Scientist: An asparagine stands out among the mostly hydrophobic residues of this helical site on a YbaB/EbfC DNA-binding family protein from Glycomyces. The target sequence is: MFEDPEGYMRDFQGRMAAMVERASSLNEAMATASATAASPDGEVEVTVAVGGSLQELRLTPAIKQMSAQSLAEMIKAVYREAAEDAGRNATGALADVFGEDNDLVRQARARTQGED

The starting design is a minibinder of 94 residues: SEEYVPLALILFRTADVGEELEAARAAGDSDRMVDLVDEFADFAAEQFAKNPGLQADPIMNVLAKYLFGGDDSEESRRLARRLLRRVRRRLRRR

A model of the two together, with the target as the first chain:
């Protein structure tokens, strides 16, 4: 606890200003945190939001040479890759807000990296 | 700058709620944990309403991971879902 009221208020205002800047950065990062992945030959492309929502699924005519089962497995694999990438993007943004060495940030990062 | 004050307040509150949740978990006080989640959801929804341009859903997903991601229990997953659903419900238009 500060003994100087003016010093305390100045310190609080600085912490608020820093958090406002971090909030702005987090909001911008979340606006662009979705991730896109594609199969090796581009047959399937998937975009996934932070949180796992499927935002976009693009298929090319090349899929006509695939069985339904093979296509389904390819979509699931591409989705998983995009979701992992989106999670990494989100973890990076979170670390910027609360600091990389914070125990809670470290725990959240472990979860979003999927224990790979 | 001032348009992000609501989110900054959410972020400050998140740290406090995280400490209170850990204390409630250590005490085995599940009712307290639910109250904390509901109170935080209501506070966050109120702040998000002040700036509709904020990325509320992805931000709350990340904050839920911050609050509950260190515990792989069914209770923690249920509380995270409760938080997210309550914020979404409060922000939904009629």
């Amino acid at each position: 606890m500060f003994e100087d009221p003016e010093g305390y208020m100045r310190d609080f205002q600085g912490r608020m200003a820093a958090m406002v800047e971090r909030a702005s950065s987090l909001n911008e990062a979340m606006a662009t945190a979705s991730a896109t992945a594609a199969s090796p030959d581009g047959e399937v492309e998937v975009t996934v939001a932070v949180g796992g929502s499927l935002q976009e699924l693009r298929l090319t005519p090349a899929i006509k040479q695939m069985s339904a089962q093979s296509l389904a497995e390819m979509i699931k694999a591409v989705y998983r890759e995009a979701a992992e990438d989106a999670g990494r993007n989100a973890t990076g943004a979170l670390a910027d807000v609360f600091g990389e060495d914070n125990d809670l940030v470290r725990q959240a990062r472990a979860r979003t990296q999927g224990e790979d | 700058s001032e348009e992000y004050v609501p989110l900054a307040l959410i972020l400050f509150r998140t740290a406090d709620v995280g400490e209170e949740l850990e204390a409630a978990r250590a005490a085995g006080d599940s009712d307290r944990m639910v109250d904390l989640v509901d109170e935080f959801a209501d506070f966050a929804a109120e702040q998000f309403a002040k700036n509709p341009g904020l990325q509320a859903d992805p931000i709350m997903n990340v904050l839920a991971k911050y609050l509950f991601g260190g515990d792989d229990s069914e209770e923690s997953r249920r509380l995270a879902r409760r938080l997210l659903r309550r914020v979404r419900r409060r922000l939904r238009r009629r």

How do the two fit together?

Colleague: Every structure here is computed, and every binding outcome is inferred from those models rather than measured. The binder's first helix lays Y4, L7, A8, L11 and F12 along the target helix from M16 to that asparagine, N27. A binder loop carrying L54 and Q55 also meets N27, while I59, V62 and Y66 in the third helix cover a patch including target M30, L94 and F98.

Scientist: Take that as the parent sequence, to be replaced whenever a variant ranks better. What does the binder mutation D71T do?

Colleague: It is predicted to be neutral, so the parent sequence stays. Neither aspartate nor threonine keeps a steady contact with the target from this loop position, which may be why removing the charge matters little.

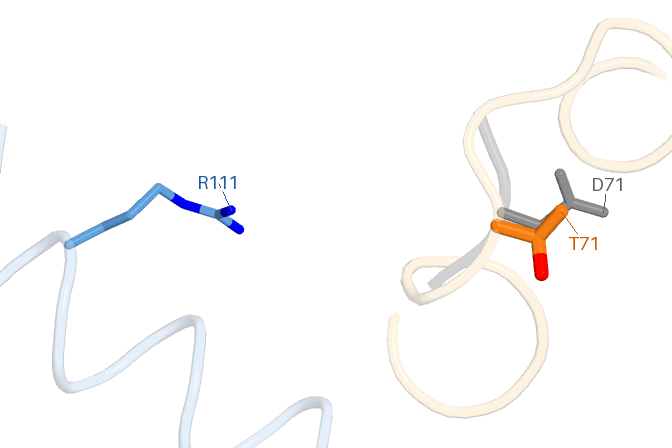
D71T near target R111, with the old side chain in gray, the new one in orange and the target residue in blue. Here and below, any dashes link polar atoms that lie close in one sampled model; the text goes by what most predictions agree on, which may be fewer bonds.

Scientist: What about L63M, in the third helix?

Colleague: That variant ranks far worse and is dropped. L63 only grazes target F98, yet with methionine the binder cannot be placed reliably. So light a contact doesn't explain the result, though the branched leucine might support the binder's own packing.

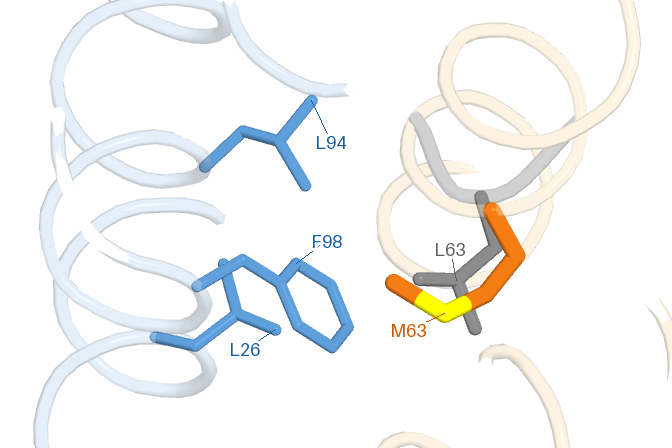
L63M laid onto the parent's pose, with target L26, L94 and F98.

Scientist: How does A8M fare together with G69W?

Colleague: Predicted affinity falls sharply, and neither is kept. In the first helix, A8 rests against target M19 and V20, and methionine also reaches M16. The loop residue G69 hydrogen bonds through its backbone to target R111, whereas tryptophan lies against Q107 and R111 without that bond. Crowding or the lost bond could be responsible; touching more of the target is no guarantee of a better fit.

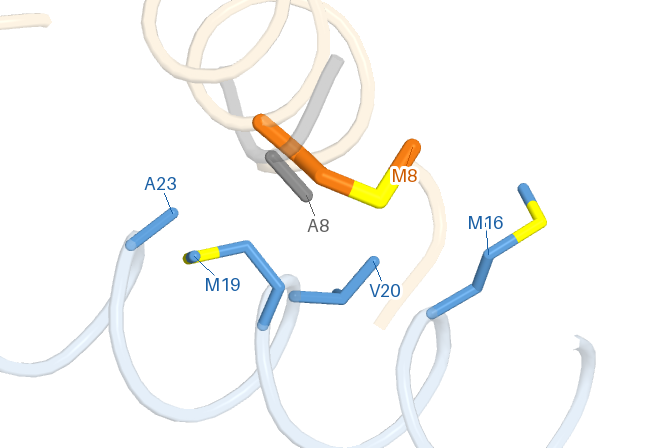
A8M with target M16, M19, V20 and A23.

Scientist: And the loop mutations Q55F and D72Y?

Colleague: The pair is predicted to be strongly deleterious and is set aside. Q55 lies against target N27, M30 and A31, with its backbone hydrogen bonded to N27, while D72 just brushes R111. With both aromatic rings present, no dependable binding arrangement emerges. Position 55 is more involved in the interface and so the likelier cause, but the effects aren't separated.

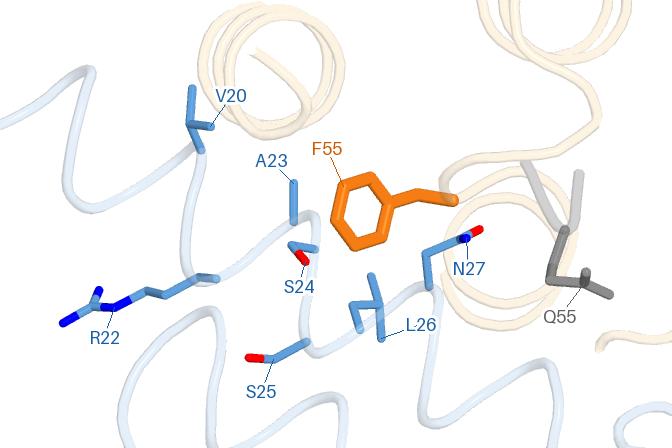
Q55F laid onto the parent's pose, with target V20 and R22 through N27.

Scientist: What happens with L7S, in the first helix?

Colleague: It is predicted to bind far worse, so leucine stays. L7 sits against target A23, and the serine variant has no convincing placement. A small polar side chain probably cannot replace the nonpolar cover that leucine gives the alanine's methyl group.

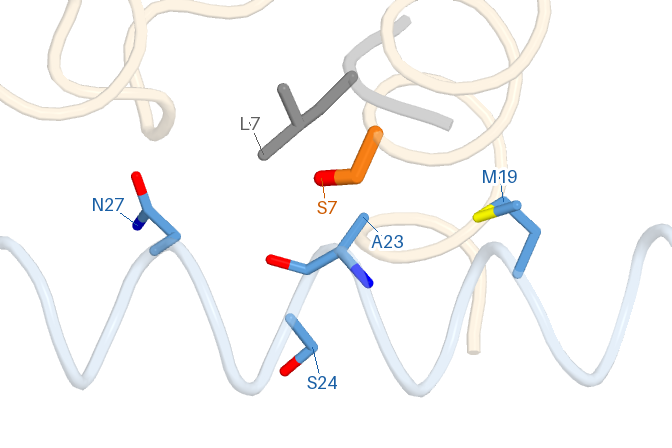
L7S laid onto the parent's pose, with target M19, A23, S24 and N27.

Scientist: How about A15Q with Q55V?

Colleague: This variant ranks better and becomes the parent sequence. A15, in the first helix, has no lasting target contact, but the longer glutamine reaches F98. Valine at 55 keeps the backbone hydrogen bond to target N27 and the packing against M30 and A31, though it no longer packs against N27.

Elsewhere, the backbone of binder G53 gains a hydrogen bond to N27, binder L63 meets target L94, and binder Y66 meets target N102, while binder N61 leaves target G51. That suggests the interface settles a little differently, and neither mutation can take the credit alone.

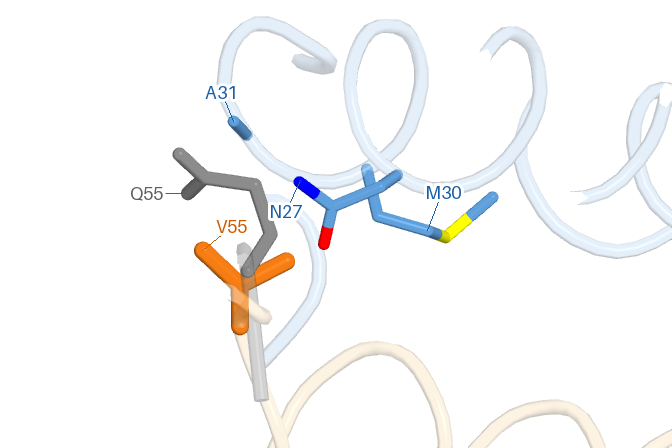
Q55V with target N27, M30 and A31.

Scientist: What do N61S and K65L do in the third helix?

Colleague: Together they are predicted to be neutral, and the parent sequence is unchanged. Serine touches target V50, where N61 has no steady partner. Leucine rests on target T91, whereas lysine only skims G87 and T91. Binder D72 gains a salt bridge with target R111, and binder L63 loses target L94. The gains and losses may cancel.

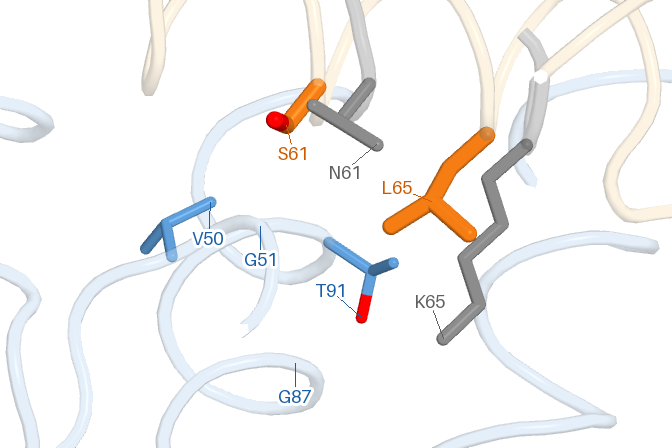
K65L and N61S with target V50, G51, G87 and T91.

Scientist: And F12L with Q15E, in the first helix?

Colleague: Predicted affinity falls, so the pair is discarded. Position 12 still contacts target M16 and M19, and position 15 still contacts F98. However, binder G53 loses its hydrogen bond to target N27, and binder Y66 loses target N102. Leucine may fill the space beside the methionines less well than an aromatic ring, or the new charge may be unwelcome; this variant cannot tell us which.

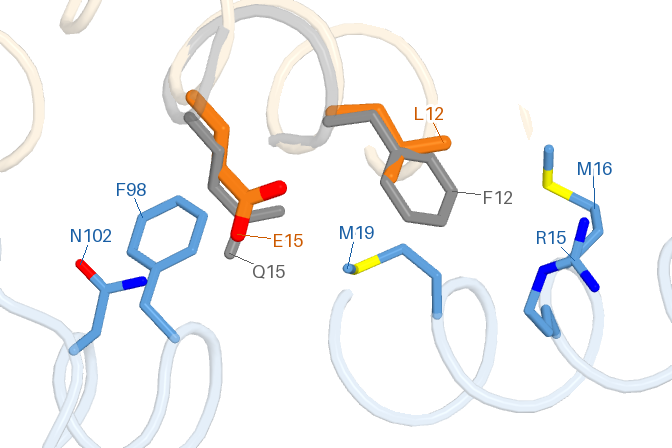
F12L and Q15E with target R15, M16, M19, F98 and N102.

Scientist: What does K65L do by itself?

Colleague: It is predicted to be beneficial and joins the parent sequence. In place of lysine's glancing contacts with target G87 and T91, leucine now nestles against L94 and A108. Binder D72 also gains packing and a salt bridge with target R111, although binder L63 loses L94.

A nonpolar side chain plausibly suits this hydrophobic patch better than a charged one. With N61S alongside, the same leucine sits on T91 instead and brings no net gain, so its benefit seems to depend on its neighbours.

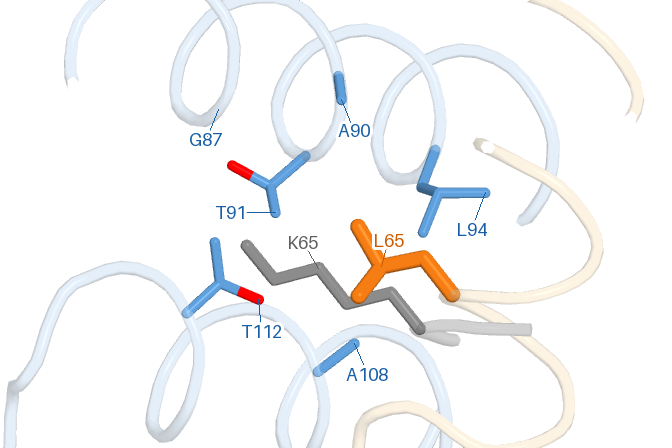
K65L with target G87, A90, T91, L94, A108 and T112.

Scientist: How does the combination of T14M and L54H rank?

Colleague: Far worse, and neither is carried forward. In the parent, T14 in the first helix touches target F98, and L54 in the loop leans on N27. The variant's position on the target is uncertain. Methionine may be too long, or histidine a poor substitute for leucine's nonpolar surface, but the cause remains open.

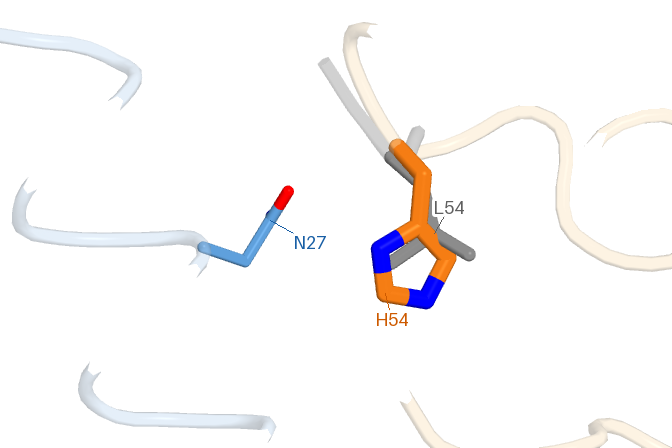
L54H laid onto the parent's pose, with target N27.

Scientist: What about V55N and D71E, both in loops?

Colleague: The variant is predicted to bind better, and both mutations enter the parent sequence. Asparagine gives up valine's packing on target M30 and A31, keeps the backbone hydrogen bond to N27, and adds hydrogen bonds to both the side chain and backbone of N27. Binder I59 also gains contact with target L26. Position 71 only brushes target R111 with either acid.

A short amide that can both donate and accept hydrogen bonds looks well matched to N27, and the longer glutamine of the starting design lacks those extra bonds. That makes V55N the more plausible contributor, though it isn't isolated.

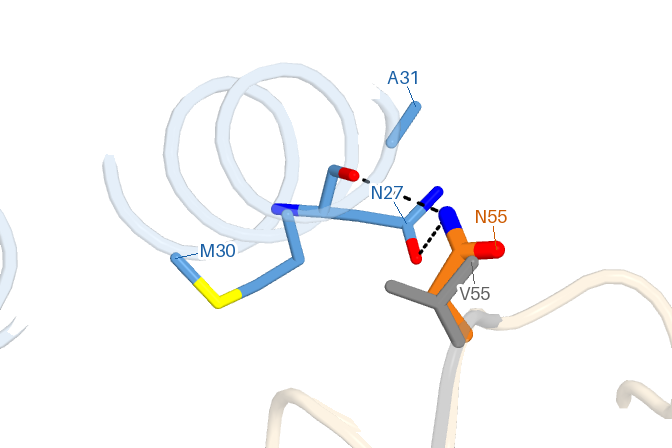
V55N with target N27, M30 and A31.

Scientist: What comes of S1L with E22L?

Colleague: Predicted affinity is about the same, so neither is adopted. At the binder's N-terminus, leucine rests against target V20, which serine hardly reaches. Position 22, in the first helix, contacts target L104 as either glutamate or leucine. Extra hydrophobicity seems to offer little here, perhaps partly because chain ends tend to be mobile.

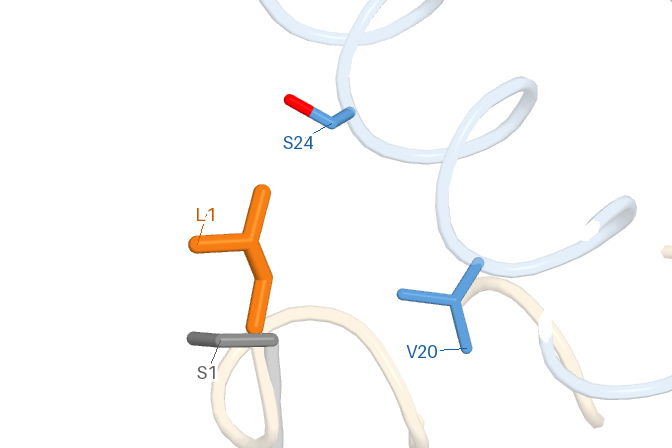
S1L with target V20 and S24.

Scientist: And N55D with P58E?

Colleague: That variant ranks far worse and is dropped. In the parent, N55 hydrogen bonds with target N27, and P58 in the third helix sits against M30. The variant yields no trustworthy complex. Aspartate lacks asparagine's side-chain hydrogen bond donor, and glutamate replaces a rigid nonpolar ring with a charge near methionine. Either change could disrupt this region.

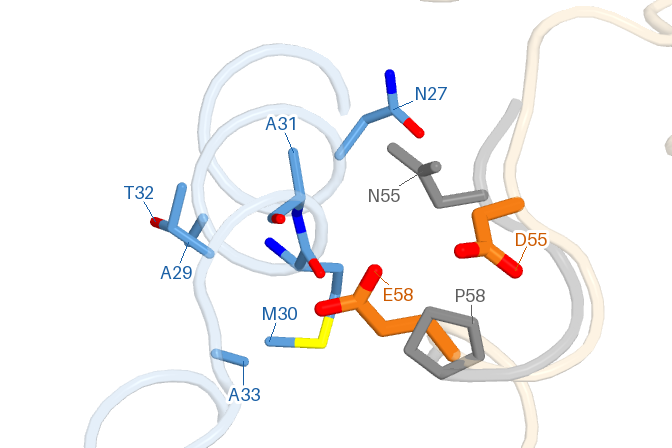
P58E and N55D laid onto the parent's pose, with target N27 and A29 through A33.

Scientist: What does Q15E do by itself?

Colleague: It is predicted to be neutral, and glutamine stays. Both side chains lie against target F98, suggesting that their similar reach matters more than charge. It also points to F12L as the likelier problem in the earlier pair, although the parent sequence has changed since then.

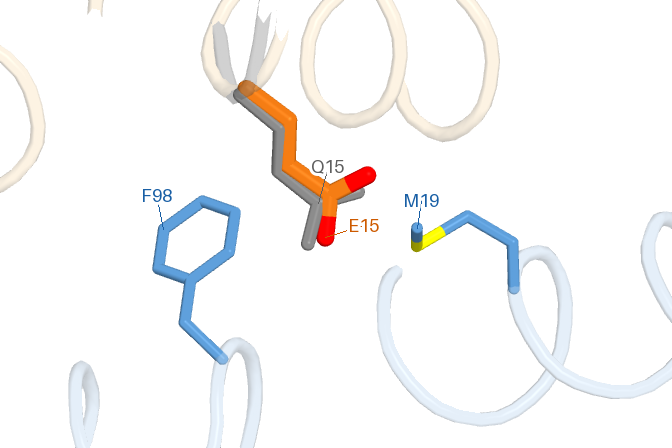
Q15E with target M19 and F98.

Scientist: How does the loop mutation D72L fare?

Colleague: It ranks about the same, so aspartate remains. Leucine keeps the packing against target R111 but cannot form the salt bridge, and binder L65 gains contact with target A90. Either the new packing compensates, or the salt bridge contributes little, as is common for charge pairs exposed to water.

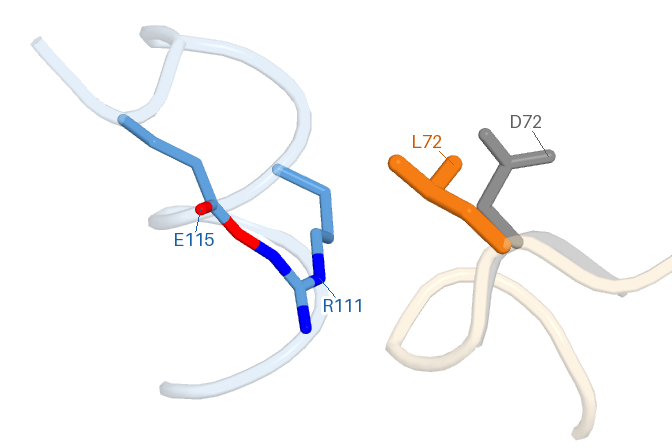
D72L with target R111 and E115.

Scientist: What about I59L and Y66L, in the third helix?

Colleague: The variant is predicted to bind worse and isn't kept. Leucine at 59 retains target L26 and M30 but loses N27. Y66 lies against target L94, F98, N102, L104 and V105 and hydrogen bonds to N102; leucine keeps the hydrophobic partners but loses N102 entirely. Binder L65 also loses target A108. The original side chains seem better shaped to reach the polar residues beside the patch, though either mutation could account for the decline.

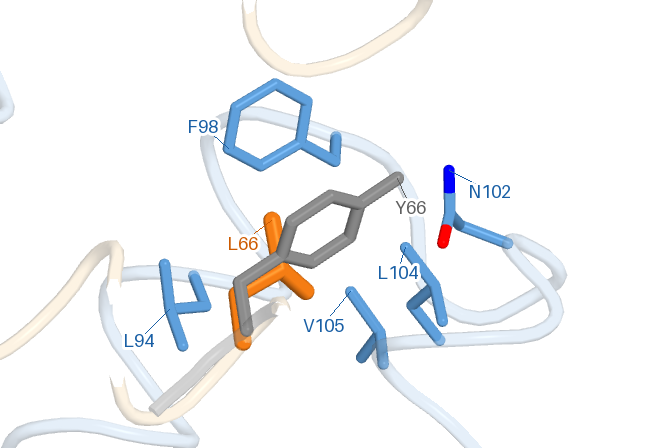
Y66L with target L94, F98, N102, L104 and V105.

Scientist: And A8Q together with Y66F?

Colleague: Predicted affinity falls steeply, and the parent sequence stands. The variant has no reliable placement, so only the old contacts offer clues. Glutamine adds bulk and polarity where A8 meets target M19 and V20, and phenylalanine lacks the hydroxyl with which Y66 presumably bonds to target N102. Neither position is ever mutated alone, so the blame can't be divided.

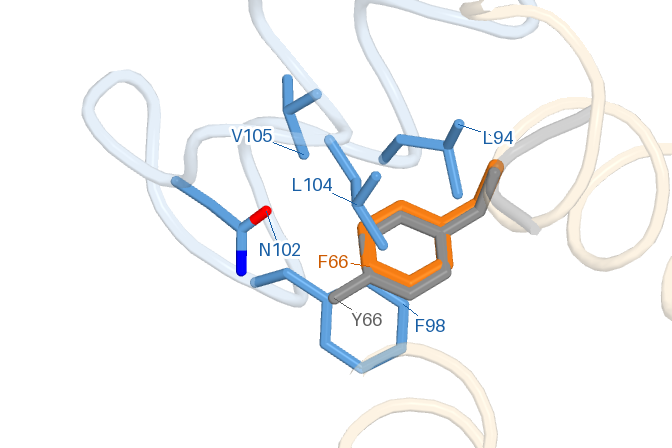
Y66F laid onto the parent's pose, with target L94, F98, N102, L104 and V105.

Scientist: Which design ranks best overall?

Colleague: The one carrying A15Q, Q55N, K65L and D71E relative to the start. It ranks far better than the starting design, and its interface is predicted with confidence. Its sequence is: SEEYVPLALILFRTQDVGEELEAARAAGDSDRMVDLVDEFADFAAEQFAKNPGLNADPIMNVLALYLFGGEDSEESRRLARRLLRRVRRRLRRR

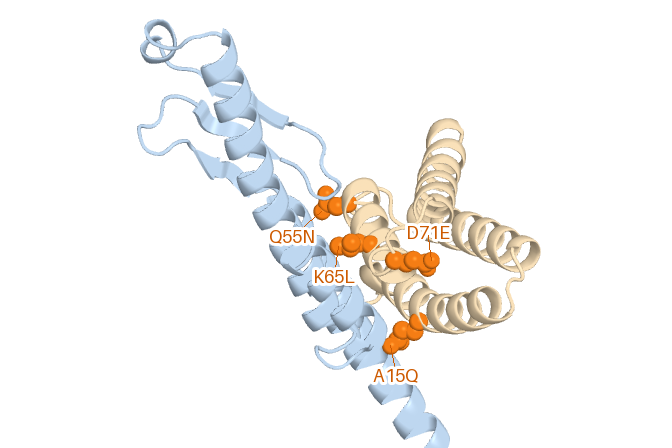
The whole final complex, with the target in pale blue, the binder in pale orange and the side chains that differ from the start as orange spheres.

Scientist: So what does this target want from a binder?

Colleague: The predictions favor broad hydrophobic cover, with hydrogen bonding partners at the target's asparagines. On the binder's first helix, that means Y4, L7, a small A8, L11 and an aromatic F12 along target M16 to N27, with T14 and a glutamine or glutamate at 15 against F98. In the loop, they favor L54 beside an asparagine at 55 that bonds with target N27. On the third helix, P58, I59 and V62 cover target M30, L63 meets F98, a leucine at 65 reaches L94 and A108, and Y66 spans the hydrophobic patch while bonding to N102.

The clearest things to avoid are serine at 7 and methionine at 63. Paired mutations argue, less directly, against larger residues at 8, leucine at 12, an aromatic or acidic residue at 55, and replacing Y66, and they call for caution at 14, 54, 58, 59 and 69. Leucines at 1, 22 and 72 bring no predicted gain, so added hydrophobicity appears to help only where it fits the target's surface.